Interviewer: The target is a RimJ/RimL family protein N-acetyltransferase from Lishizhenia, possibly one domain of it: MDYFNLSTARLNLRPMEKEDVNSWAEFFENNNSLHFLGIEACKTHKEMAEEWIEKQFPRYENENLGLLASIDKATGDIVGVCGIIPREINGKKEYELAYSVKPKYWQKGYASEMTACVKAYAQEKLDIDRIISIIHVDNHPSKKVAQKNGMESTEQTTYLNMPVEVFALGLK

The starting minibinder is: SLSELAEELLREFEARRRARRRASGSTSTMLSSEDQADLNAMLNVLIARGLGKEASYIAWKMDFF

A model of the two together, with the target as the first chain:
Amino acid sequence: MDYFNLSTARLNLRPMEKEDVNSWAEFFENNNSLHFLGIEACKTHKEMAEEWIEKQFPRYENENLGLLASIDKATGDIVGVCGIIPREINGKKEYELAYSVKPKYWQKGYASEMTACVKAYAQEKLDIDRIISIIHVDNHPSKKVAQKNGMESTEQTTYLNMPVEVFALGLK
Amino acid sequence: SLSELAEELLREFEARRRARRRASGSTSTMLSSEDQADLNAMLNVLIARGLGKEASYIAWKMDFF
């Protein structure tokens, strides 16, 4: 099982690429969930997409992890992103299951499909104690996805000036 | 674009972060606890100056997707 080449019924997951910028910029359009990620429109959608994509390259190279583009097999379009992000939380290394879906693909089960795939990779190939998801307290759809993956809320706290819940699932 | 204050604070933050990474020899992509403390201090200054949108953008850029 190769982290950089995962597959589901409808999706192929691959590393993000610089050429993805125009497609991924669509995530920012007509999206009423941006504040749950702390995103403010100080830059153009293309500039923010470019920064998002470029942030992944060191993660791929140095961590062999990071956010993957979720590609619809039928159309070749990017539906969203999903992956494992290493983070330091309270001085401890954690592994975050993270996901975002373009608004035009909401309510079609894609978030649950891609997260189940990446969770399965983590369970089988990563020798780690648990995975987490950091979710804004008012982001109820995202919390439902975490709960469908068997994660439970373990803490409510402030993370980088945002009120969040930390969901976790033990792997070992 | 970012205000002059936000750009100056961000530049200082990144310089401190680079220095910590060199001192530790780390190639990690993560924000350390010390980086997070510096980031929170910067965000508080920006919010106090009425630059809450810039603070949110910087938090996202440095740690979120």

Designer: All structures and changes in binding described here are predictions, not measurements.

Interviewer: What happens with binder phenylalanine 65 to glutamine?

Designer: This terminal residue rests against the target's Leu37, Trp52 and Leu67. The calculation strongly favors the mutant, which becomes the current lead. Gln65 keeps Trp52, gives up the leucines, meets Lys55 and makes a backbone hydrogen bond to Arg59. A neutral polar side chain may suit this partly charged surface better than a ring.

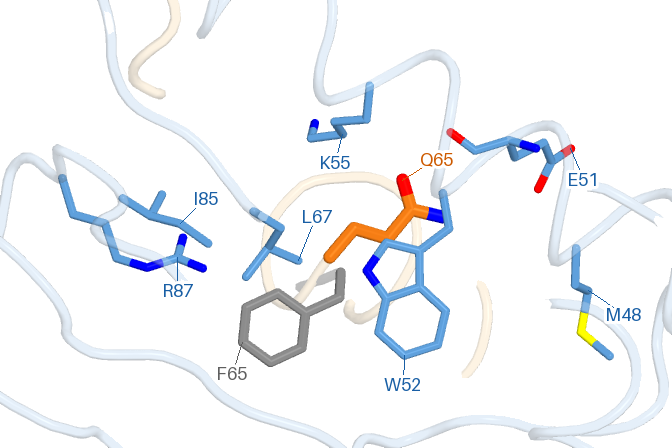
Phenylalanine 65 to glutamine near target Trp52, Lys55 and Leu67, with the old side chain gray, the new one orange and target residues blue. Dashes in these pictures mark polar contacts in a single prediction; a bond that most other predictions lack is treated as absent in the text.

Interviewer: And binder isoleucine 47 to alanine?

Designer: Ile47, in the second helix, touches target Asn161. The ranking hardly moves, so the lead stays. Ala47 loses the contact, but binder Leu43 takes it up, which may compensate.

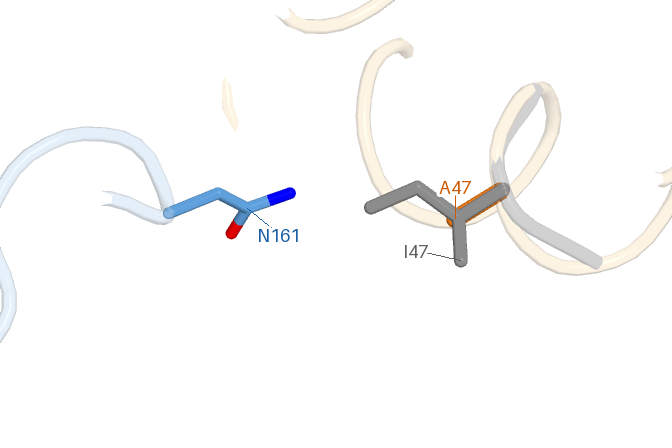
Isoleucine 47 to alanine, with target Asn161.

Interviewer: What about phenylalanine 64 to tyrosine together with glutamine 65 to arginine?

Designer: Binder Phe64 ends the third helix against target Tyr159, Leu160 and Met162, while Gln65 lies along Trp52 and Lys55. The pair ranks worse and is dropped. Tyr64 keeps Tyr159 but trades the other hydrophobic neighbors for Leu37, and Arg65 reaches toward Ala98. The added hydroxyl or charge may fit poorly, but their effects can't be separated here.

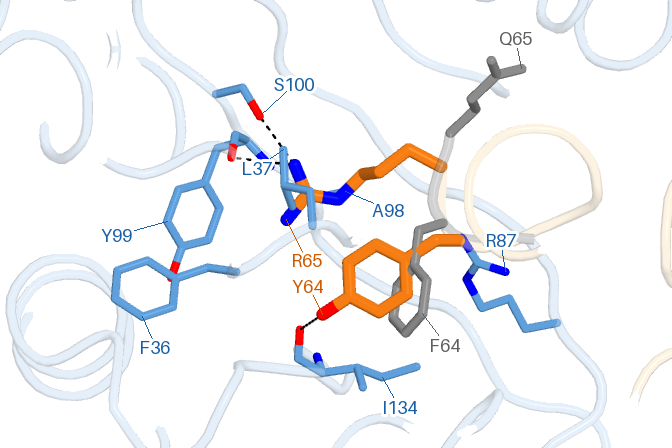
Phenylalanine 64 to tyrosine and glutamine 65 to arginine, with target Leu37, Arg87, Ala98 and Ile134.

Interviewer: How about glutamate 7 to aspartate with aspartate 63 to glutamine?

Designer: Binder Glu7, in the first helix, makes no lasting target contact. Asp63, in the third, forms a salt bridge with target Arg87, hydrogen-bonds to Tyr159 and touches Leu160. The calculation disfavors this mutant. Asp7 stays off the interface, and Gln63 keeps those partners without the salt bridge. Binder Leu39 and Leu43 lose Leu160, so the longer side chain may disturb nearby packing, though Asp7 could also contribute.

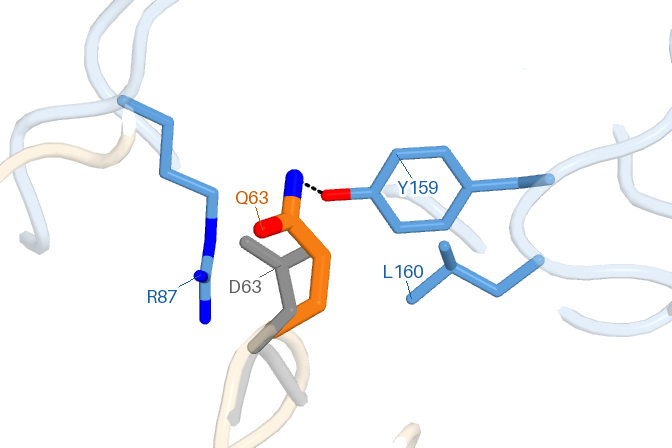
Aspartate 63 to glutamine, with target Arg87, Tyr159 and Leu160.

Interviewer: And aspartate 63 to alanine, alone?

Designer: Starting from that same Asp63, with its bonds to target Arg87 and Tyr159, the mutant ranks better and becomes the current lead. Ala63 keeps a backbone hydrogen bond to Arg87 and still touches Tyr159. The salt bridge is evidently dispensable in the model. A small, helix-friendly residue probably fits more easily and avoids the cost of stripping water from a charge.

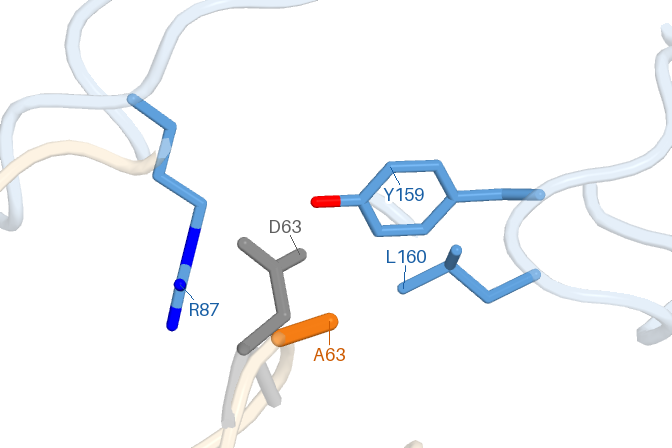
Aspartate 63 to alanine, with target Arg87, Tyr159 and Leu160.

Interviewer: What of leucine 31 to methionine plus glutamine 65 to isoleucine?

Designer: Binder Leu31, in a loop, only grazes target Glu88. Gln65 touches Trp52 and Lys55, with backbone bonds to Gln56 and Arg59. This combination ranks worse, leaving the lead unchanged. Met31 remains peripheral, while Ile65 keeps glutamine's contacts and adds Glu51. A branched hydrocarbon may sit poorly among those charges, but neither replacement is isolated.

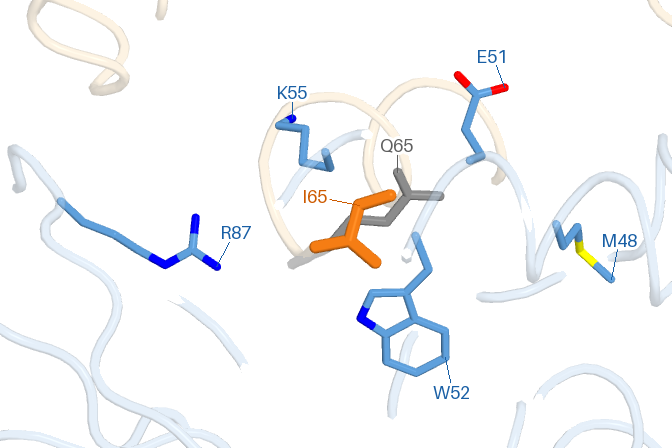
Glutamine 65 to isoleucine, with target Glu51, Trp52 and Lys55.

Interviewer: Take lysine 53 to glutamate with alanine 63 to glycine.

Designer: Both are in the binder's third helix, Lys53 brushing target Cys42 and Ala63 lying against Arg87 and Tyr159. The mutant is heavily disfavored and set aside. The prediction can't place it reliably, so its contacts are unknown. Glycine could loosen the helix, and glutamate could repel target Glu40; either might be responsible.

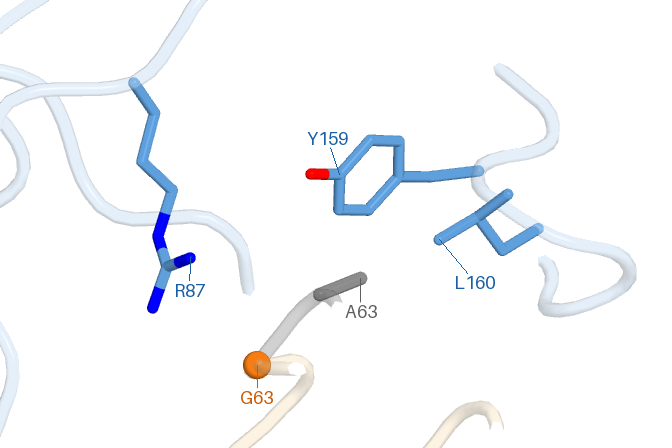
Alanine 63 to glycine, laid onto the earlier design's pose, with target Arg87, Tyr159 and Leu160.

Interviewer: How does glutamine 36 to arginine fare?

Designer: Gln36, in the binder's second helix, hydrogen-bonds to the backbone of target Glu88. The replacement ranks far worse and isn't kept. Arg36 preserves that bond, but binder Ser33 loses its own bonds to Glu88. The bulkier side chain probably disrupts this polar arrangement, despite bringing an opposite charge near the glutamate.

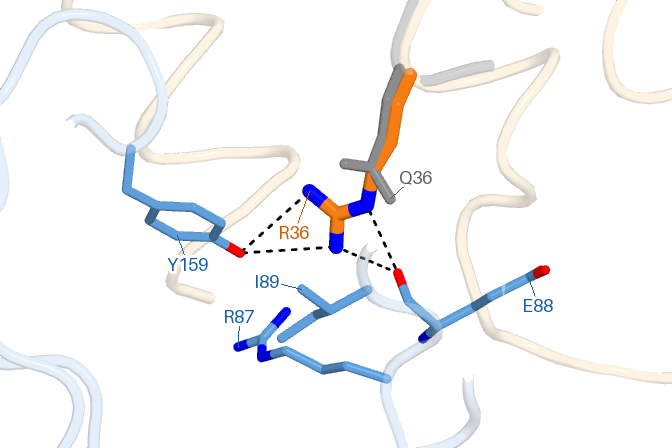
Glutamine 36 to arginine, with target Arg87, Glu88 and Tyr159.

Interviewer: And asparagine 40 to isoleucine?

Designer: Asn40, a turn further along that helix, has only a glancing contact with target Leu160. The calculation strongly disfavors the mutant and finds no dependable binding arrangement. So light a contact doesn't explain the result; perhaps a branched side chain upsets the binder's own packing.

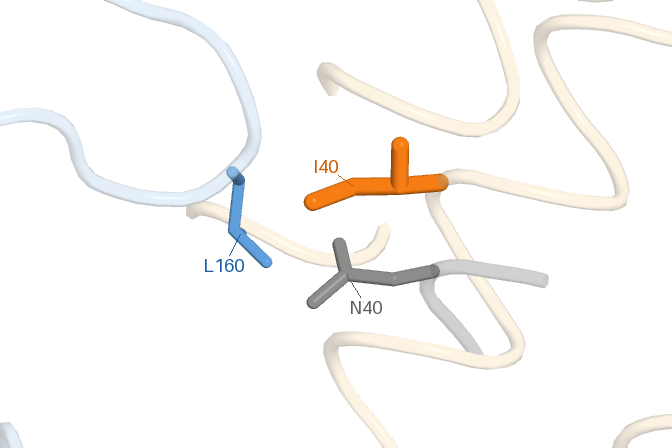
Asparagine 40 to isoleucine, with target Leu160.

Interviewer: What does tyrosine 57 to lysine do?

Designer: Tyr57, in the binder's third helix, lies against target Cys42, Lys43 and Met48 and hydrogen-bonds to Glu51. The mutant ranks far worse, with no trustworthy placement, and the lead holds. Lysine might pair with Glu51, but it lacks the ring's broad surface and brings positive charge near Lys43, which likely costs more.

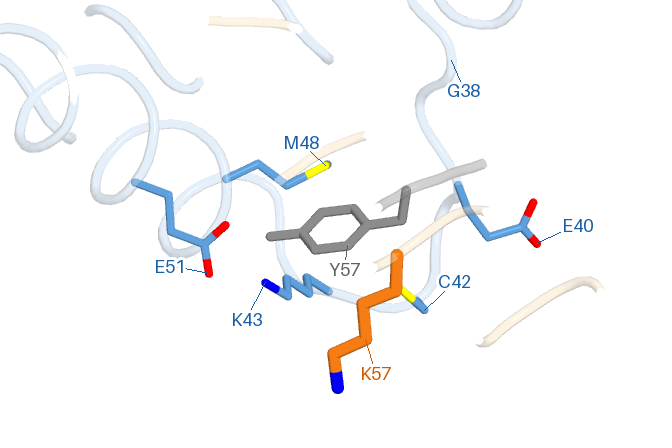
Tyrosine 57 to lysine, with target Cys42, Lys43, Met48 and Glu51.

Interviewer: What about valine 45 to arginine with serine 56 to asparagine?

Designer: Binder Val45, in the second helix, is off the interface, and Ser56, in the third, just skims target Gly38. The calculation favors this pair, and both enter the current lead. Arg45 stays clear of the target, while Asn56 hydrogen-bonds to the backbone of Leu37. Binder Phe64 also gains target His136 and Val164. The amide's extra reach is a plausible reason, though Arg45 may help indirectly.

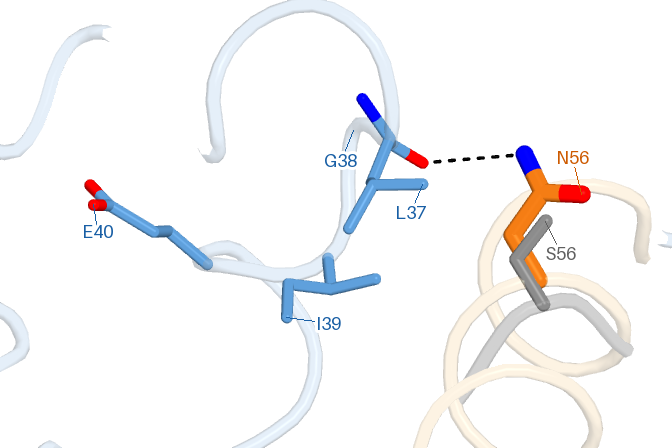
Serine 56 to asparagine, with target Leu37, Gly38, Ile39 and Glu40.

Interviewer: And leucine 5 to glutamate?

Designer: Leu5, in the binder's first helix, has no persistent target partner. The mutant ranks about level and isn't adopted. Glu5 finds no partner either, which probably explains the indifference.

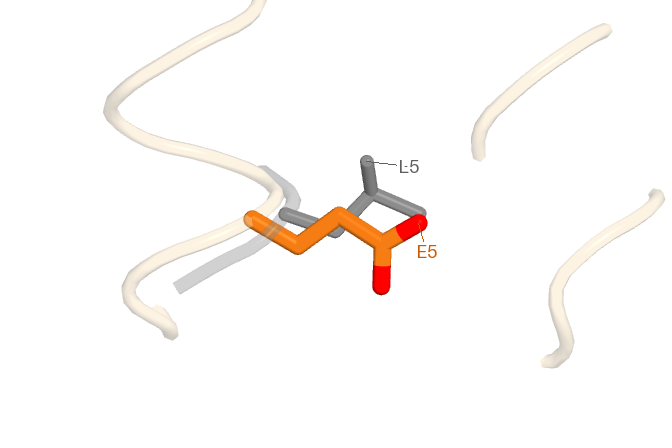
Leucine 5 to glutamate, with no target residue close enough to draw.

Interviewer: How about methionine 62 to glutamate?

Designer: Binder Met62, in the third helix, hydrogen-bonds through its backbone to target Arg87. The calculation has no real preference, so methionine stays. Glu62 keeps that bond and adds a salt bridge to Lys55, while binder Phe64 loses His136. The gain and loss may cancel, or the charge pair may be worth little.

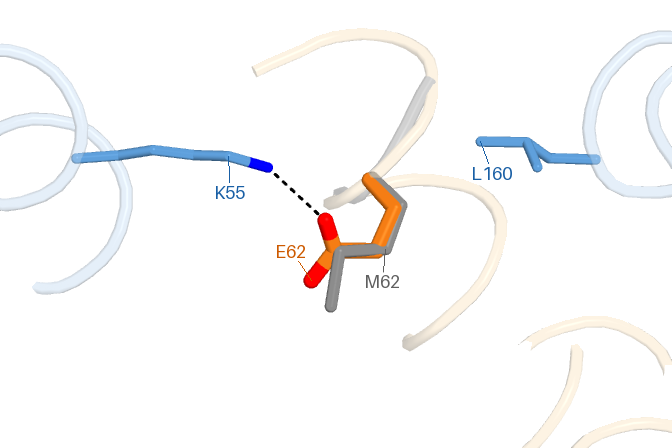
Methionine 62 to glutamate, with target Lys55 and Leu160.

Interviewer: What happens with glutamine 65 to arginine by itself?

Designer: In the current lead, Gln65 touches target Trp52 and makes backbone bonds to Gln56 and Arg59. Arginine ranks far worse and is discarded. It keeps those contacts and extends to Leu67, Ile85 and Ala98, while binder Asn56 loses its bond to Leu37. Burying a charge among hydrophobic residues probably outweighs the added contact, and may also account for the earlier pairing with Tyr64.

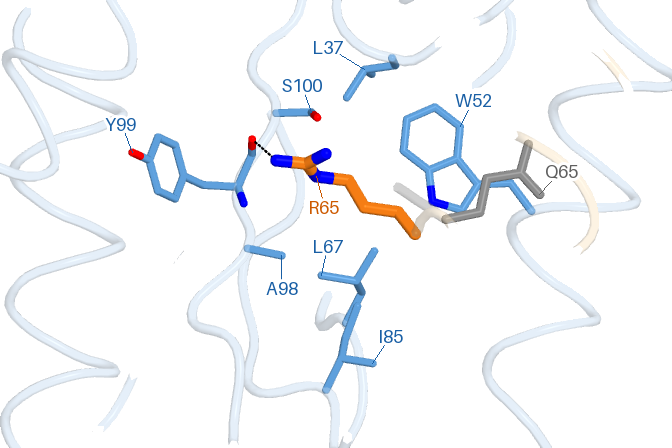
Glutamine 65 to arginine, with target Trp52, Leu67, Ile85 and Ala98.

Interviewer: And glutamate 4 to proline?

Designer: Glu4, near the start of the binder's first helix, doesn't engage the target. The ranking is essentially unchanged, as is the lead. Pro4 makes no stable contact either, and proline is often tolerated in a helix's first turn.

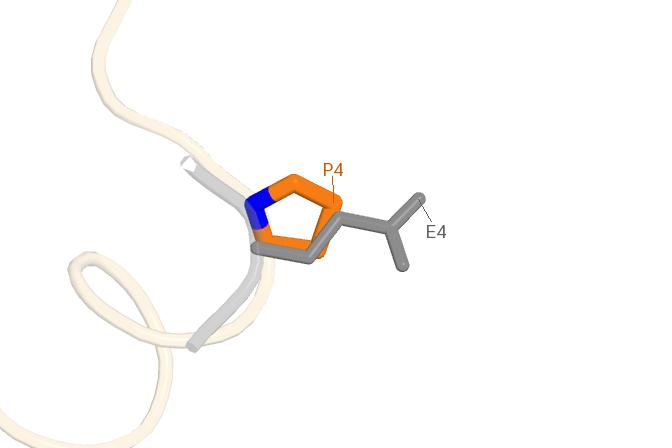
Glutamate 4 to proline, with no target residue close enough to draw.

Interviewer: What about glutamate 8 to arginine?

Designer: Glu8, in the same helix, also lacks a regular target contact. The mutant is neither favored nor disfavored, so it isn't retained. Arg8 remains off the interface, where reversing the charge seems to matter little.

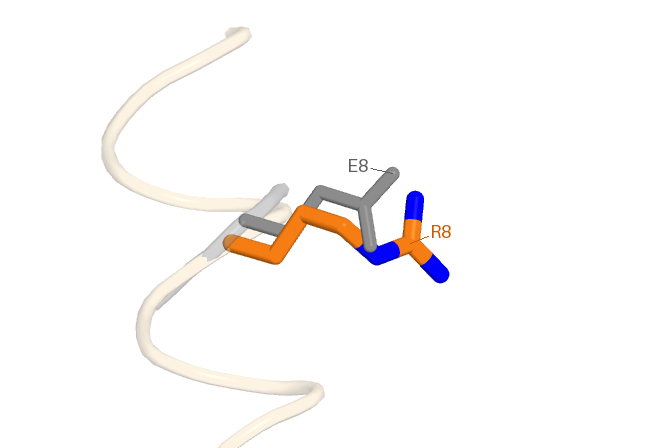
Glutamate 8 to arginine, with no target residue close enough to draw.

Interviewer: Which design ranks best overall?

Designer: The one combining valine 45 to arginine, serine 56 to asparagine, aspartate 63 to alanine and phenylalanine 65 to glutamine. It ranks far better than the start, with a confidently predicted interface. Its sequence is: SLSELAEELLREFEARRRARRRASGSTSTMLSSEDQADLNAMLNRLIARGLGKEANYIAWKMAFQ

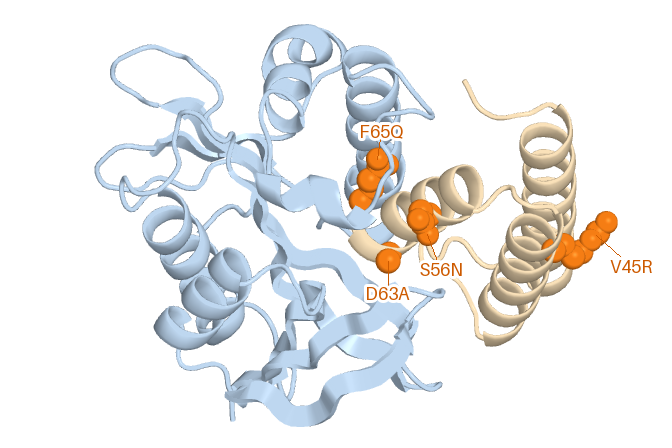
The whole final complex, with the target pale blue, the binder pale orange and side chains that differ from the start as orange spheres.

Interviewer: So what does this target want from a binder?

Designer: The predictions favor a third helix bearing aromatic side chains. Binder Tyr57 covers target Cys42, Lys43 and Met48 and bonds to Glu51. Trp60, never varied, meets target Phe28, Leu37, Ile39 and Trp52, and Phe64 meets Ile134, His136, Met162 and Val164. Around these, the preference is for small alanine at binder position 63 and neutral glutamine at 65. Asparagine at 56 reaches the target's backbone, though it is favored only as part of a pair.

Elsewhere, binder Ser33 and Gln36 hold target Glu88, binder Thr29 bonds to target Glu63, and binder Lys61 pairs with target Glu51. Binder positions 4, 5, 8, 47 and 62 tolerate the replacements tried.

The predictions argue against arginine at binder positions 36 and 65, lysine at 57, isoleucine at 40 and a return to phenylalanine at 65. Glutamine or glycine at 63 and isoleucine at 65 are suspect, but appear only in pairs. Extra salt bridges and added contacts don't by themselves improve predicted binding; the calculation seems to favor side chains whose size and polarity match their surroundings.